# Mutating a minibinder against a molybdate-binding protein

Our target is the molybdate ABC transporter substrate-binding protein from an Acidobacteriota bacterium.

Target sequence: MRSAGMLTMLAALSLTACGRAPDPGPGVLIVSAASSLTTVVEPLAEAFERDTGIAIELNLAASSTLASQVLAGAPVDVFISADQIQMDRVAAAGLLRPATRTVLLSNQLVVVTPLEPPVLPATSPDVLASFERIAIAEPVAVPAGVYTRAYLESVGLWRRLEDRLVPTRSVRAALVTVESGAVDAGIVYRTDALSSGKVTQVYAVPVADGPEIVYPAAVTAVSSDSAASERLLAYLSGPDARASFESAGFILPKARR

Starting minibinder sequence: RRRVPQDDTLIYRKDDDGNVTFIIISIFQFRGRIWIVIFIYTRIEDDDGNVTPTPILIAYRRR

Predicted structure:
Amino acid sequence: MRSAGMLTMLAALSLTACGRAPDPGPGVLIVSAASSLTTVVEPLAEAFERDTGIAIELNLAASSTLASQVLAGAPVDVFISADQIQMDRVAAAGLLRPATRTVLLSNQLVVVTPLEPPVLPATSPDVLASFERIAIAEPVAVPAGVYTRAYLESVGLWRRLEDRLVPTRSVRAALVTVESGAVDAGIVYRTDALSSGKVTQVYAVPVADGPEIVYPAAVTAVSSDSAASERLLAYLSGPDARASFESAGFILPKARR
Amino acid sequence: RRRVPQDDTLIYRKDDDGNVTFIIISIFQFRGRIWIVIFIYTRIEDDDGNVTPTPILIAYRRR
């Protein structure tokens, strides 16, 4: 099938992105973090606030949404992405403090099913061919979807499964869709599966075979308090945070300077 | 307040030529101000069938 290379004419709305003022929130950091981090960043933010007196407001969504908000001028102090691609978008716009960029975590792709009907654990991604509807995060921009597509292409399954894929706005939405029984299976992170009592993990993509999943974090160039923001990043790289990440099922990167 | 109020909508469209458009509408509130960010990806197929997203960002802030 060959489509002619046709440029889609995109109508720019006459909406002017003007009047944006830095919000001088004294002592409050806005932290935009990938929603797959929700279960760990909430208690870590509480502990950091308790220990330092620095308040945190968490903005949790797909990293593609969060990057777009930063690009629109939203006054975010710290951005934590579920991939390098979305962090690179923000970096390319000059909106990071580059020296602050660091990788906090890794993860693993898994296949999950609703609790009913039961599905036996599998040792091969070919189990995916037995499902008629498979929830994924949308594979164009959302990190989990981009990782999922890269994996399925690498094992020769993308074209076979493409018409069965049900794209969702985030990996959390994919998980919820599986939990409800609206689909037969989903591809999510190991940490998503572990956080849910309503799905069964039926296959784990071996870490060596899957995409390299990374969670970069950085202070934005527009941060109202770059020192407090860097202090938070140091905390998230420290031993208490690393223990919490590991307990939730994240994979820790090798220690770096 | 620990969480920023936030809502996202994903709109998926496929045209007659097989081009795919994803529209994400993000509504969020920082410091009492409402932001609407519209994020549009268009899948453009080249002669080899490769797809390159073309993101368009439209932002609006209300008082």

Every structure and every effect on binding here is a computer prediction, not a measurement.

## Arg33 to Glu

We begin on the binder's third strand, turning Arg33, which has no steady contact with the target, into Glu. The mutation is computed to be favorable, so this variant becomes the parent, the design we build on.

Glu33 has no steady partner either, but the binder shifts. Its Asp8 gains a salt bridge to target Arg169, while its Tyr12 and Phe22 meet target Glu138 and Ala141, respectively. The benefit is probably indirect.

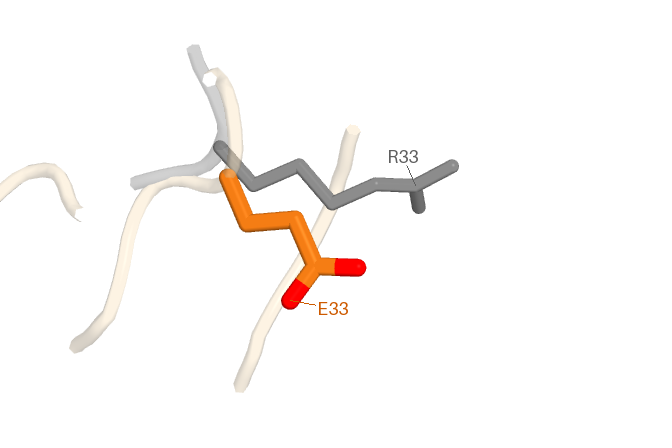
Arg33 to Glu, with the old binder overlaid on the new pose and no target residue near enough to draw; close-ups show old side chains gray, new ones orange and target residues blue. Each close-up shows one of several predicted models, with close polar atoms joined by dashes; some don't hold up in repeat predictions, and the text doesn't count them.

## Ile27 to Lys and Ala59 to Ser

Next, Ile27, without a steady partner on the second strand, becomes Lys, and Ala59, touching target Ala72 from the fifth, becomes Ser. The pair ranks about level with the parent, which we keep.

Lys27 stays unengaged. In a shifted pose, Ser59 hydrogen-bonds to target Ser14 and pairs backbones with target Leu13 and Leu15. These extra bonds bring no evident net gain.

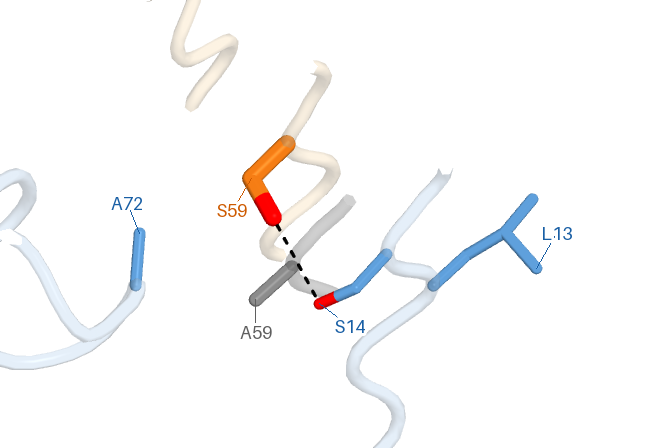
Ala59 to Ser, with target Leu13, Ser14 and Ala72.

## Val4 to His

Val4, in the binder's opening loop, lies along target strand residues Glu57, Leu58 and Asn59. Changing it to His is predicted to be damaging, so Val stays.

His4 keeps the backbone hydrogen bond to Leu58 and bonds to Glu57, but packs against Glu57 alone. The salt bridge from binder Asp8 also disappears. A compact, nonpolar side chain probably fits this strand better.

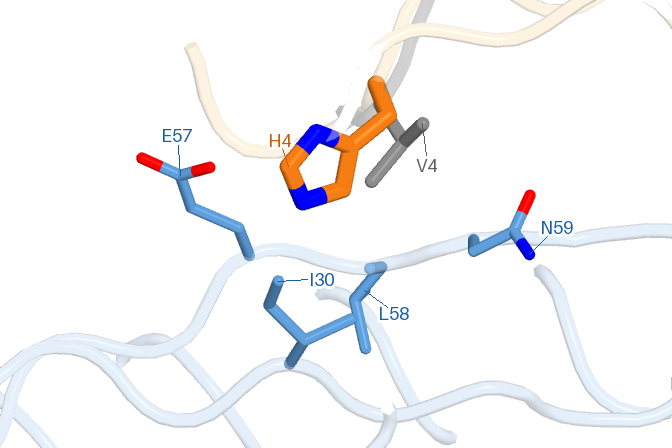
Val4 to His, with target Ile30, Glu57, Leu58 and Asn59.

## Phe22 to Val and Phe30 to Ile

Now two rings on the second strand change. Phe22, touching target Ala141, becomes Val. Phe30, against target Ile30, Asn59, Ala74, Pro75 and Val76, becomes Ile. This variant ranks far better and is our new parent.

Val22 meets target Glu138 and Val140, while binder Ile30 keeps just target Ile30 and Pro75. The pose shifts, bringing binder Leu10, Tyr41 and Arg43 against target Thr168, Ala141 and Val140, respectively. Smaller side chains may let the sheet settle better, though we cannot credit either mutation alone.

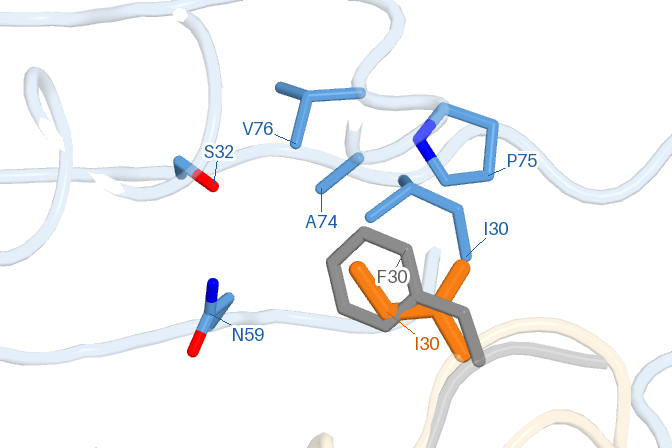
Binder Phe30 to Ile, with target Ile30, Asn59, Ala74, Pro75 and Val76.

## Phe28 to Leu and Val37 to Asp

Phe28, on the second strand, rests against target Gln69 and Ala74; Val37, on the third, rests against target Ala72. Making them Leu and Asp is disfavored by the calculation, and we keep neither.

Leu28 loses Ala74, Asp37 only grazes Ala72, and binder Gln6 loses its hydrogen bond to Gln69. Either the missing ring or a charge beside a nonpolar patch could be responsible.

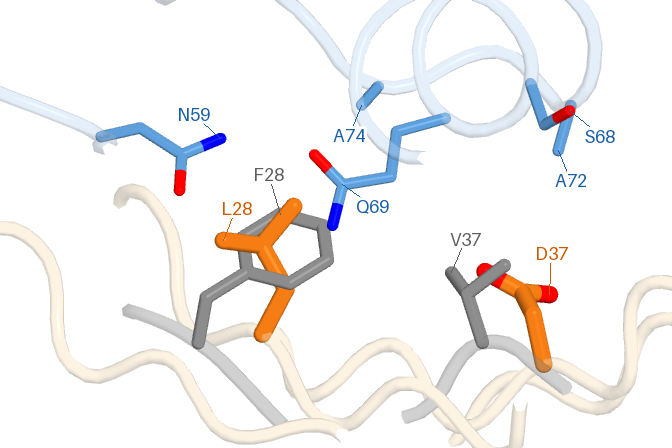
Phe28 to Leu and Val37 to Asp, with target Gln69, Ala72 and Ala74.

## Phe28 to Asn and Ile56 to Phe

Here the same Phe28 becomes Asn, while Ile56, on the fifth strand with no steady contact, becomes Phe. The result is computed to be strongly unfavorable, and the parent stands.

Asn28 hydrogen-bonds to target Asn59 and Gln69 but leaves Ala74, and binder Gln6 again loses its bond to Gln69. Phe56 merely brushes target Leu10. Lost nonpolar packing is a plausible cause, although the two mutations are not separated.

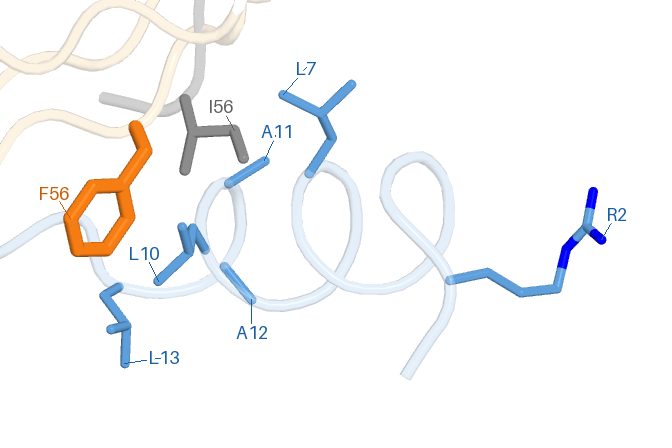
Ile56 to Phe, with target Leu7, Leu10, Ala11 and Leu13.

## Ile25 to Ser

Ile25, on the second strand, makes only glancing contact with target Leu10. Ser in its place is predicted to be tolerated, without displacing the parent.

Ser25 has no steady partner, and the shifted pose gives binder Arg2 a salt bridge to target Glu49. Position 25 seems to contribute little to the interface.

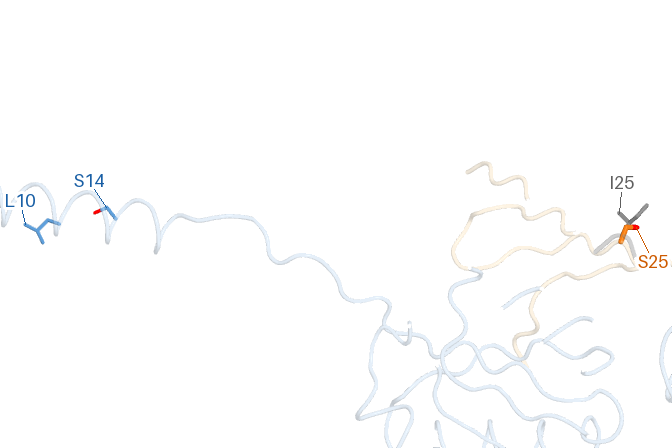
Ile25 to Ser, with target Leu10 and Ser14.

## Arg43 to Tyr

On the third strand, Arg43 touches target Val140 and sits near another positive charge, target Arg149. What happens with Tyr? The ranking hardly moves, and we retain Arg.

Tyr43 keeps Val140 and hydrogen-bonds to Arg149. That looks more comfortable, but perhaps the original repulsion costs little.

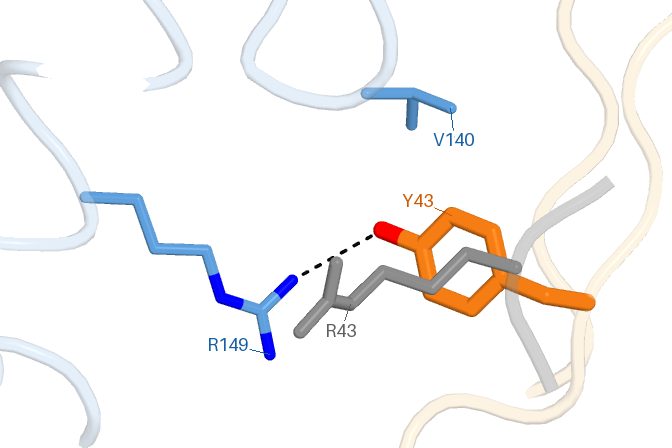
Arg43 to Tyr, with target Val140 and Arg149.

## Arg1 to Met

The binder's first residue, Arg1, forms a salt bridge with target Glu49. Mutating it to Met is computed to be neutral, leaving the parent unchanged.

Met1 lies against target Glu42, Glu46, Glu49, Ile56 and Leu58, with a backbone hydrogen bond to Glu49. Broader packing may simply repay the lost charge pair.

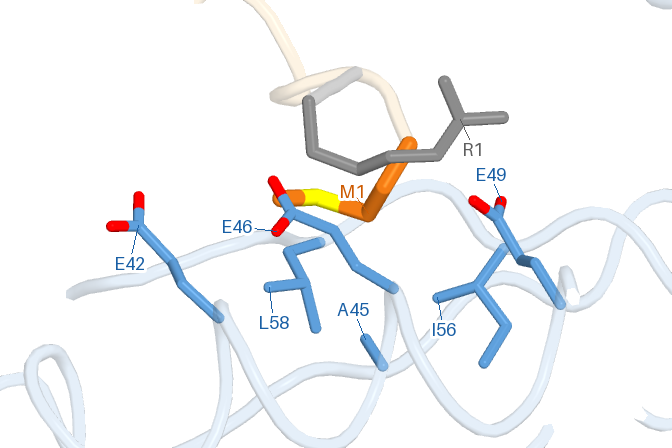
Arg1 to Met, with target Glu42, Glu46, Glu49, Ile56 and Leu58.

## Tyr41 to Trp

Tyr41, on the third strand, hydrogen-bonds to target Arg89 and covers target Val140 and Ala141. With Trp there, the variant ranks about the same, so Tyr remains.

Trp41 keeps both nonpolar partners and leans against Arg89 without the hydrogen bond. Either aromatic ring apparently serves this patch.

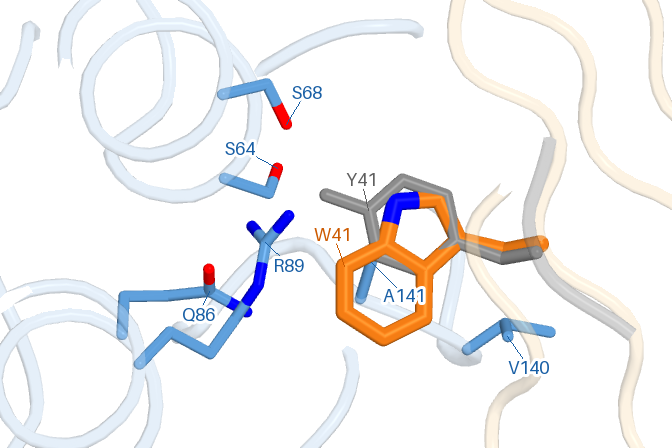
Tyr41 to Trp, with target Arg89, Val140 and Ala141.

## Phe28 to His

We return to Phe28, against target Gln69 and Ala74, and change it alone to His. The calculation strongly disfavors this variant, and we set it aside.

His28 still touches Gln69 and even hydrogen-bonds to it, but loses Ala74. This time the cost belongs to one mutation. Leu, Asn and His all give up Ala74, suggesting that this site needs a large nonpolar ring spanning both target residues.

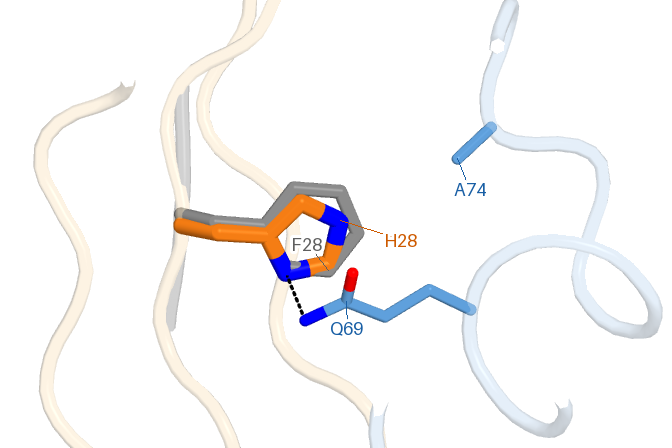
Phe28 to His, with target Gln69 and Ala74.

## Tyr12 to Arg

On the first strand, Tyr12 contacts target Glu138 and Pro167. Substituting Arg makes little predicted difference and is not carried forward.

Arg12 keeps both contacts and adds a salt bridge to Glu138. The pose also shifts, and binder Leu10 loses target Thr168, so gains and losses may cancel.

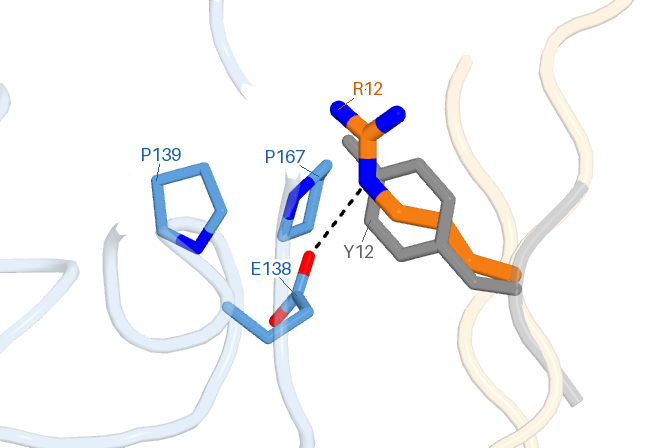
Tyr12 to Arg, with target Glu138, Pro139 and Pro167.

## Asp7 to Glu and Val22 to Arg

Asp7, without a steady partner on the first strand, becomes Glu, and Val22, against target Glu138 and Val140, becomes Arg. Together they rank alongside the parent, which stays.

Glu7 remains free. Arg22 keeps the old contacts, adds target Ala141, hydrogen-bonds to target Ser64 and forms a salt bridge with Glu138. However, binder Tyr41 loses Ala141 and binder Arg43 loses Val140, possibly offsetting those additions.

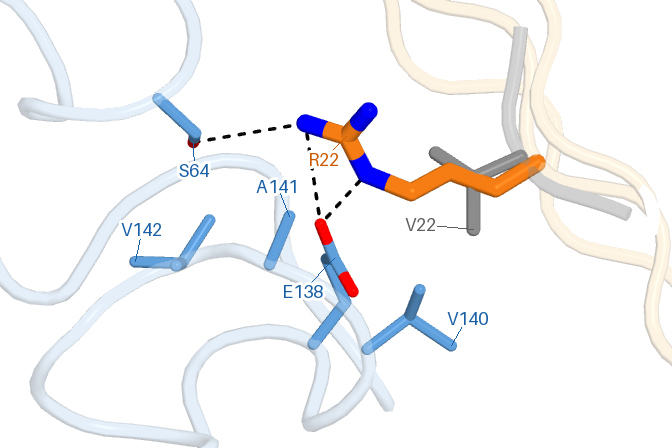
Val22 to Arg, with target Ser64, Glu138, Val140 and Ala141.

## Phe39 to Thr

Phe39, on the third strand, presses against Ser68 in a target helix. Replacing it with Thr is predicted to be advantageous, and this variant becomes the parent.

Thr39 hydrogen-bonds to Ser68, and binder Leu57 now reaches that serine too. A small hydroxyl-bearing side chain probably suits this polar spot while leaving room for its neighbor.

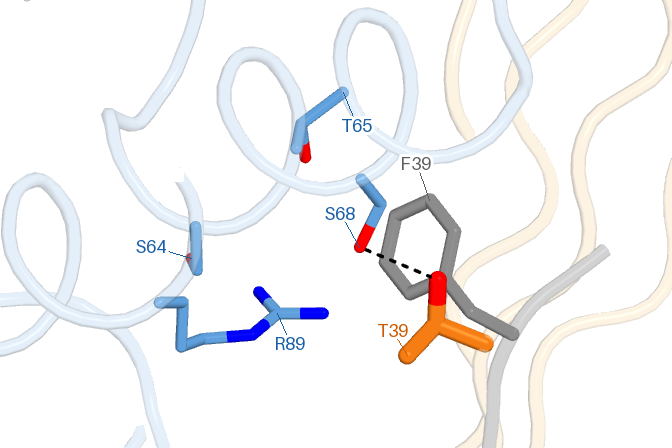
Phe39 to Thr, with target Ser64, Thr65, Ser68 and Arg89.

## Arg3 to Lys and Arg31 to Tyr

Two loop arginines change next. Arg3, which pairs with target Glu42 and touches target Leu60, becomes Lys. Arg31, which pairs with target Asp77 and hydrogen-bonds to target Ser224 and the Val28 backbone, becomes Tyr. The calculation shows no clear preference, so we keep the parent.

Lys3 preserves its salt bridge. Tyr31 keeps the Val28 bond and lies against target Gly25, Ile30 and Pro75, perhaps compensating for the lost polar contacts.

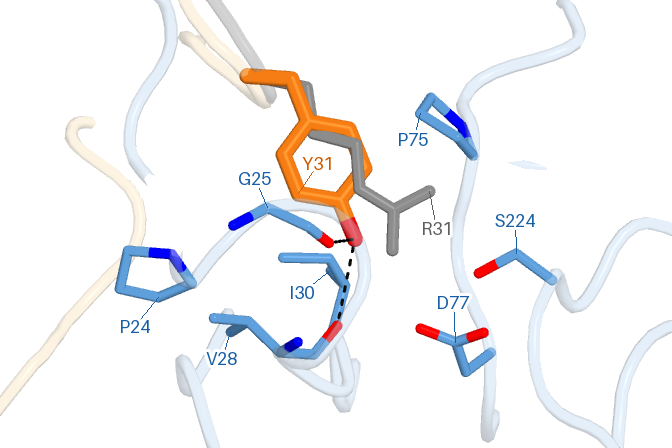
Arg31 to Tyr, with target Gly25, Val28, Ile30, Pro75 and Asp77.

## Arg31 to His

Now Arg31 alone, with its links to target Val28, Asp77 and Ser224, becomes His. The mutation is predicted to be tolerated, though we do not adopt it.

His31 drops all those links and rests against target Pro75. Arginine's polar network therefore seems dispensable.

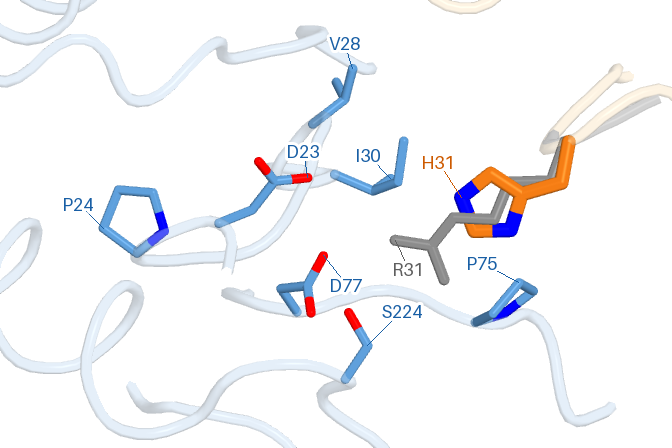
Arg31 to His, with target Val28, Pro75, Asp77 and Ser224.

## Leu10 to Glu and Asn50 to Tyr

Binder Leu10, on the first strand, touches target Glu138, Thr168 and Arg169; Asn50, on the fourth, skims target Arg149. Changing them to Glu and Tyr leaves the ranking about even and the parent in place.

Glu10 sits against both negative Glu138 and positive Arg169, while Tyr50 settles against Arg149. Binder Lys14 loses its salt bridge to target Asp163. These effects may balance, or each may be small.

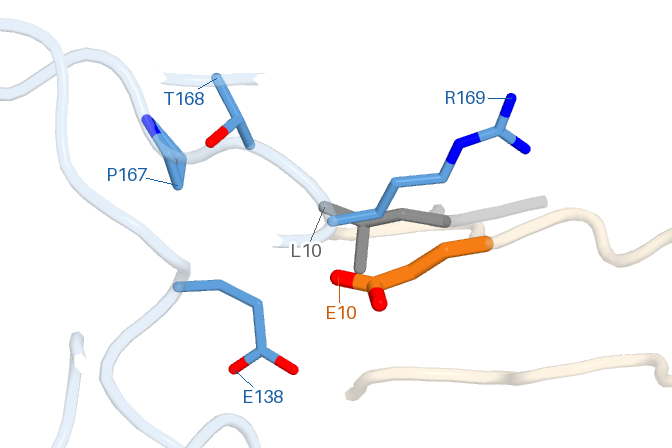
Binder Leu10 to Glu, with target Glu138, Pro167, Thr168 and Arg169.

## Lys14 to Glu

Lys14, on the first strand, forms salt bridges with target Glu162 and Asp163. Reversing its charge with Glu is computed to be roughly neutral, and Lys stays.

Glu14 loses both bridges and sits near the like-charged Glu162. The contacts do not explain why this costs so little.

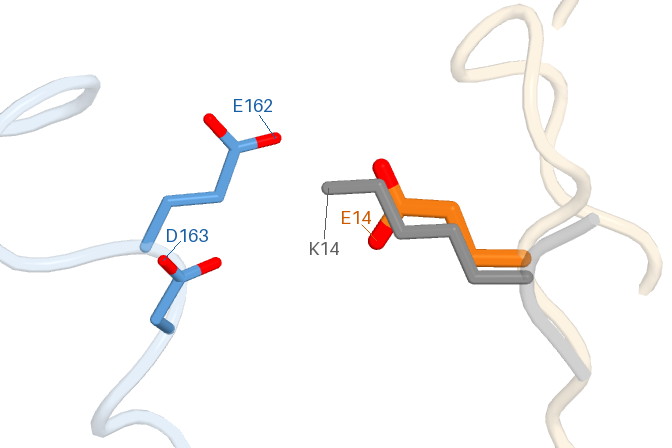
Lys14 to Glu, with target Glu162 and Asp163.

## What this target wants from a binder

The best design carries Phe22 to Val, Phe30 to Ile, Arg33 to Glu and Phe39 to Thr. It ranks far better than the start, and its interface is confidently predicted.

Final sequence: RRRVPQDDTLIYRKDDDGNVTVIIISIFQIRGEIWIVITIYTRIEDDDGNVTPTPILIAYRRR

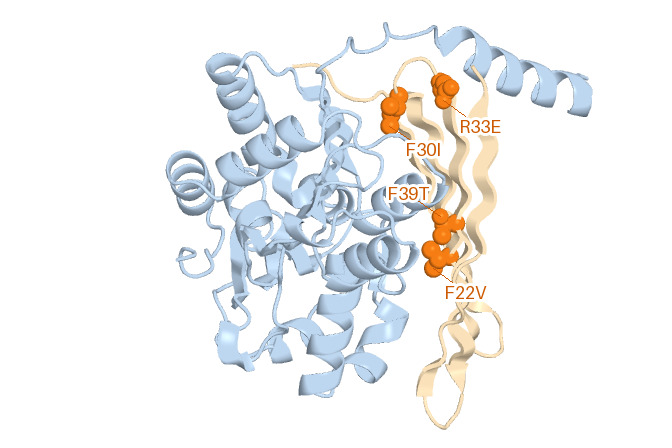
The final complex, with the target pale blue, the binder pale orange and side chains that differ from the start as orange spheres.

The predictions favor nonpolar cover for the target's Ala72 to Pro75 stretch, supplied by binder Phe28, Ile30, Trp35 and Val37. Phe28 has the strongest support, while Trp35 is untested. They also favor compact Val4 along the target strand around Leu58, and small, polar Thr39 facing target Ser68. Binder Val22 and Ile30 are preferred as a pair over two phenylalanines, and Glu33 over Arg despite its lack of steady contact.

Elsewhere the predictions are permissive. Binder position 41 takes Tyr or Trp, and variants that add salt bridges at positions 12 or 22, or remove them at 1, 14 or 31, rank about the same. What the predictions tell us to avoid is trading nonpolar packing at positions 4 and 28 for hydrogen bonds and, less certainly, placing a charge at position 37.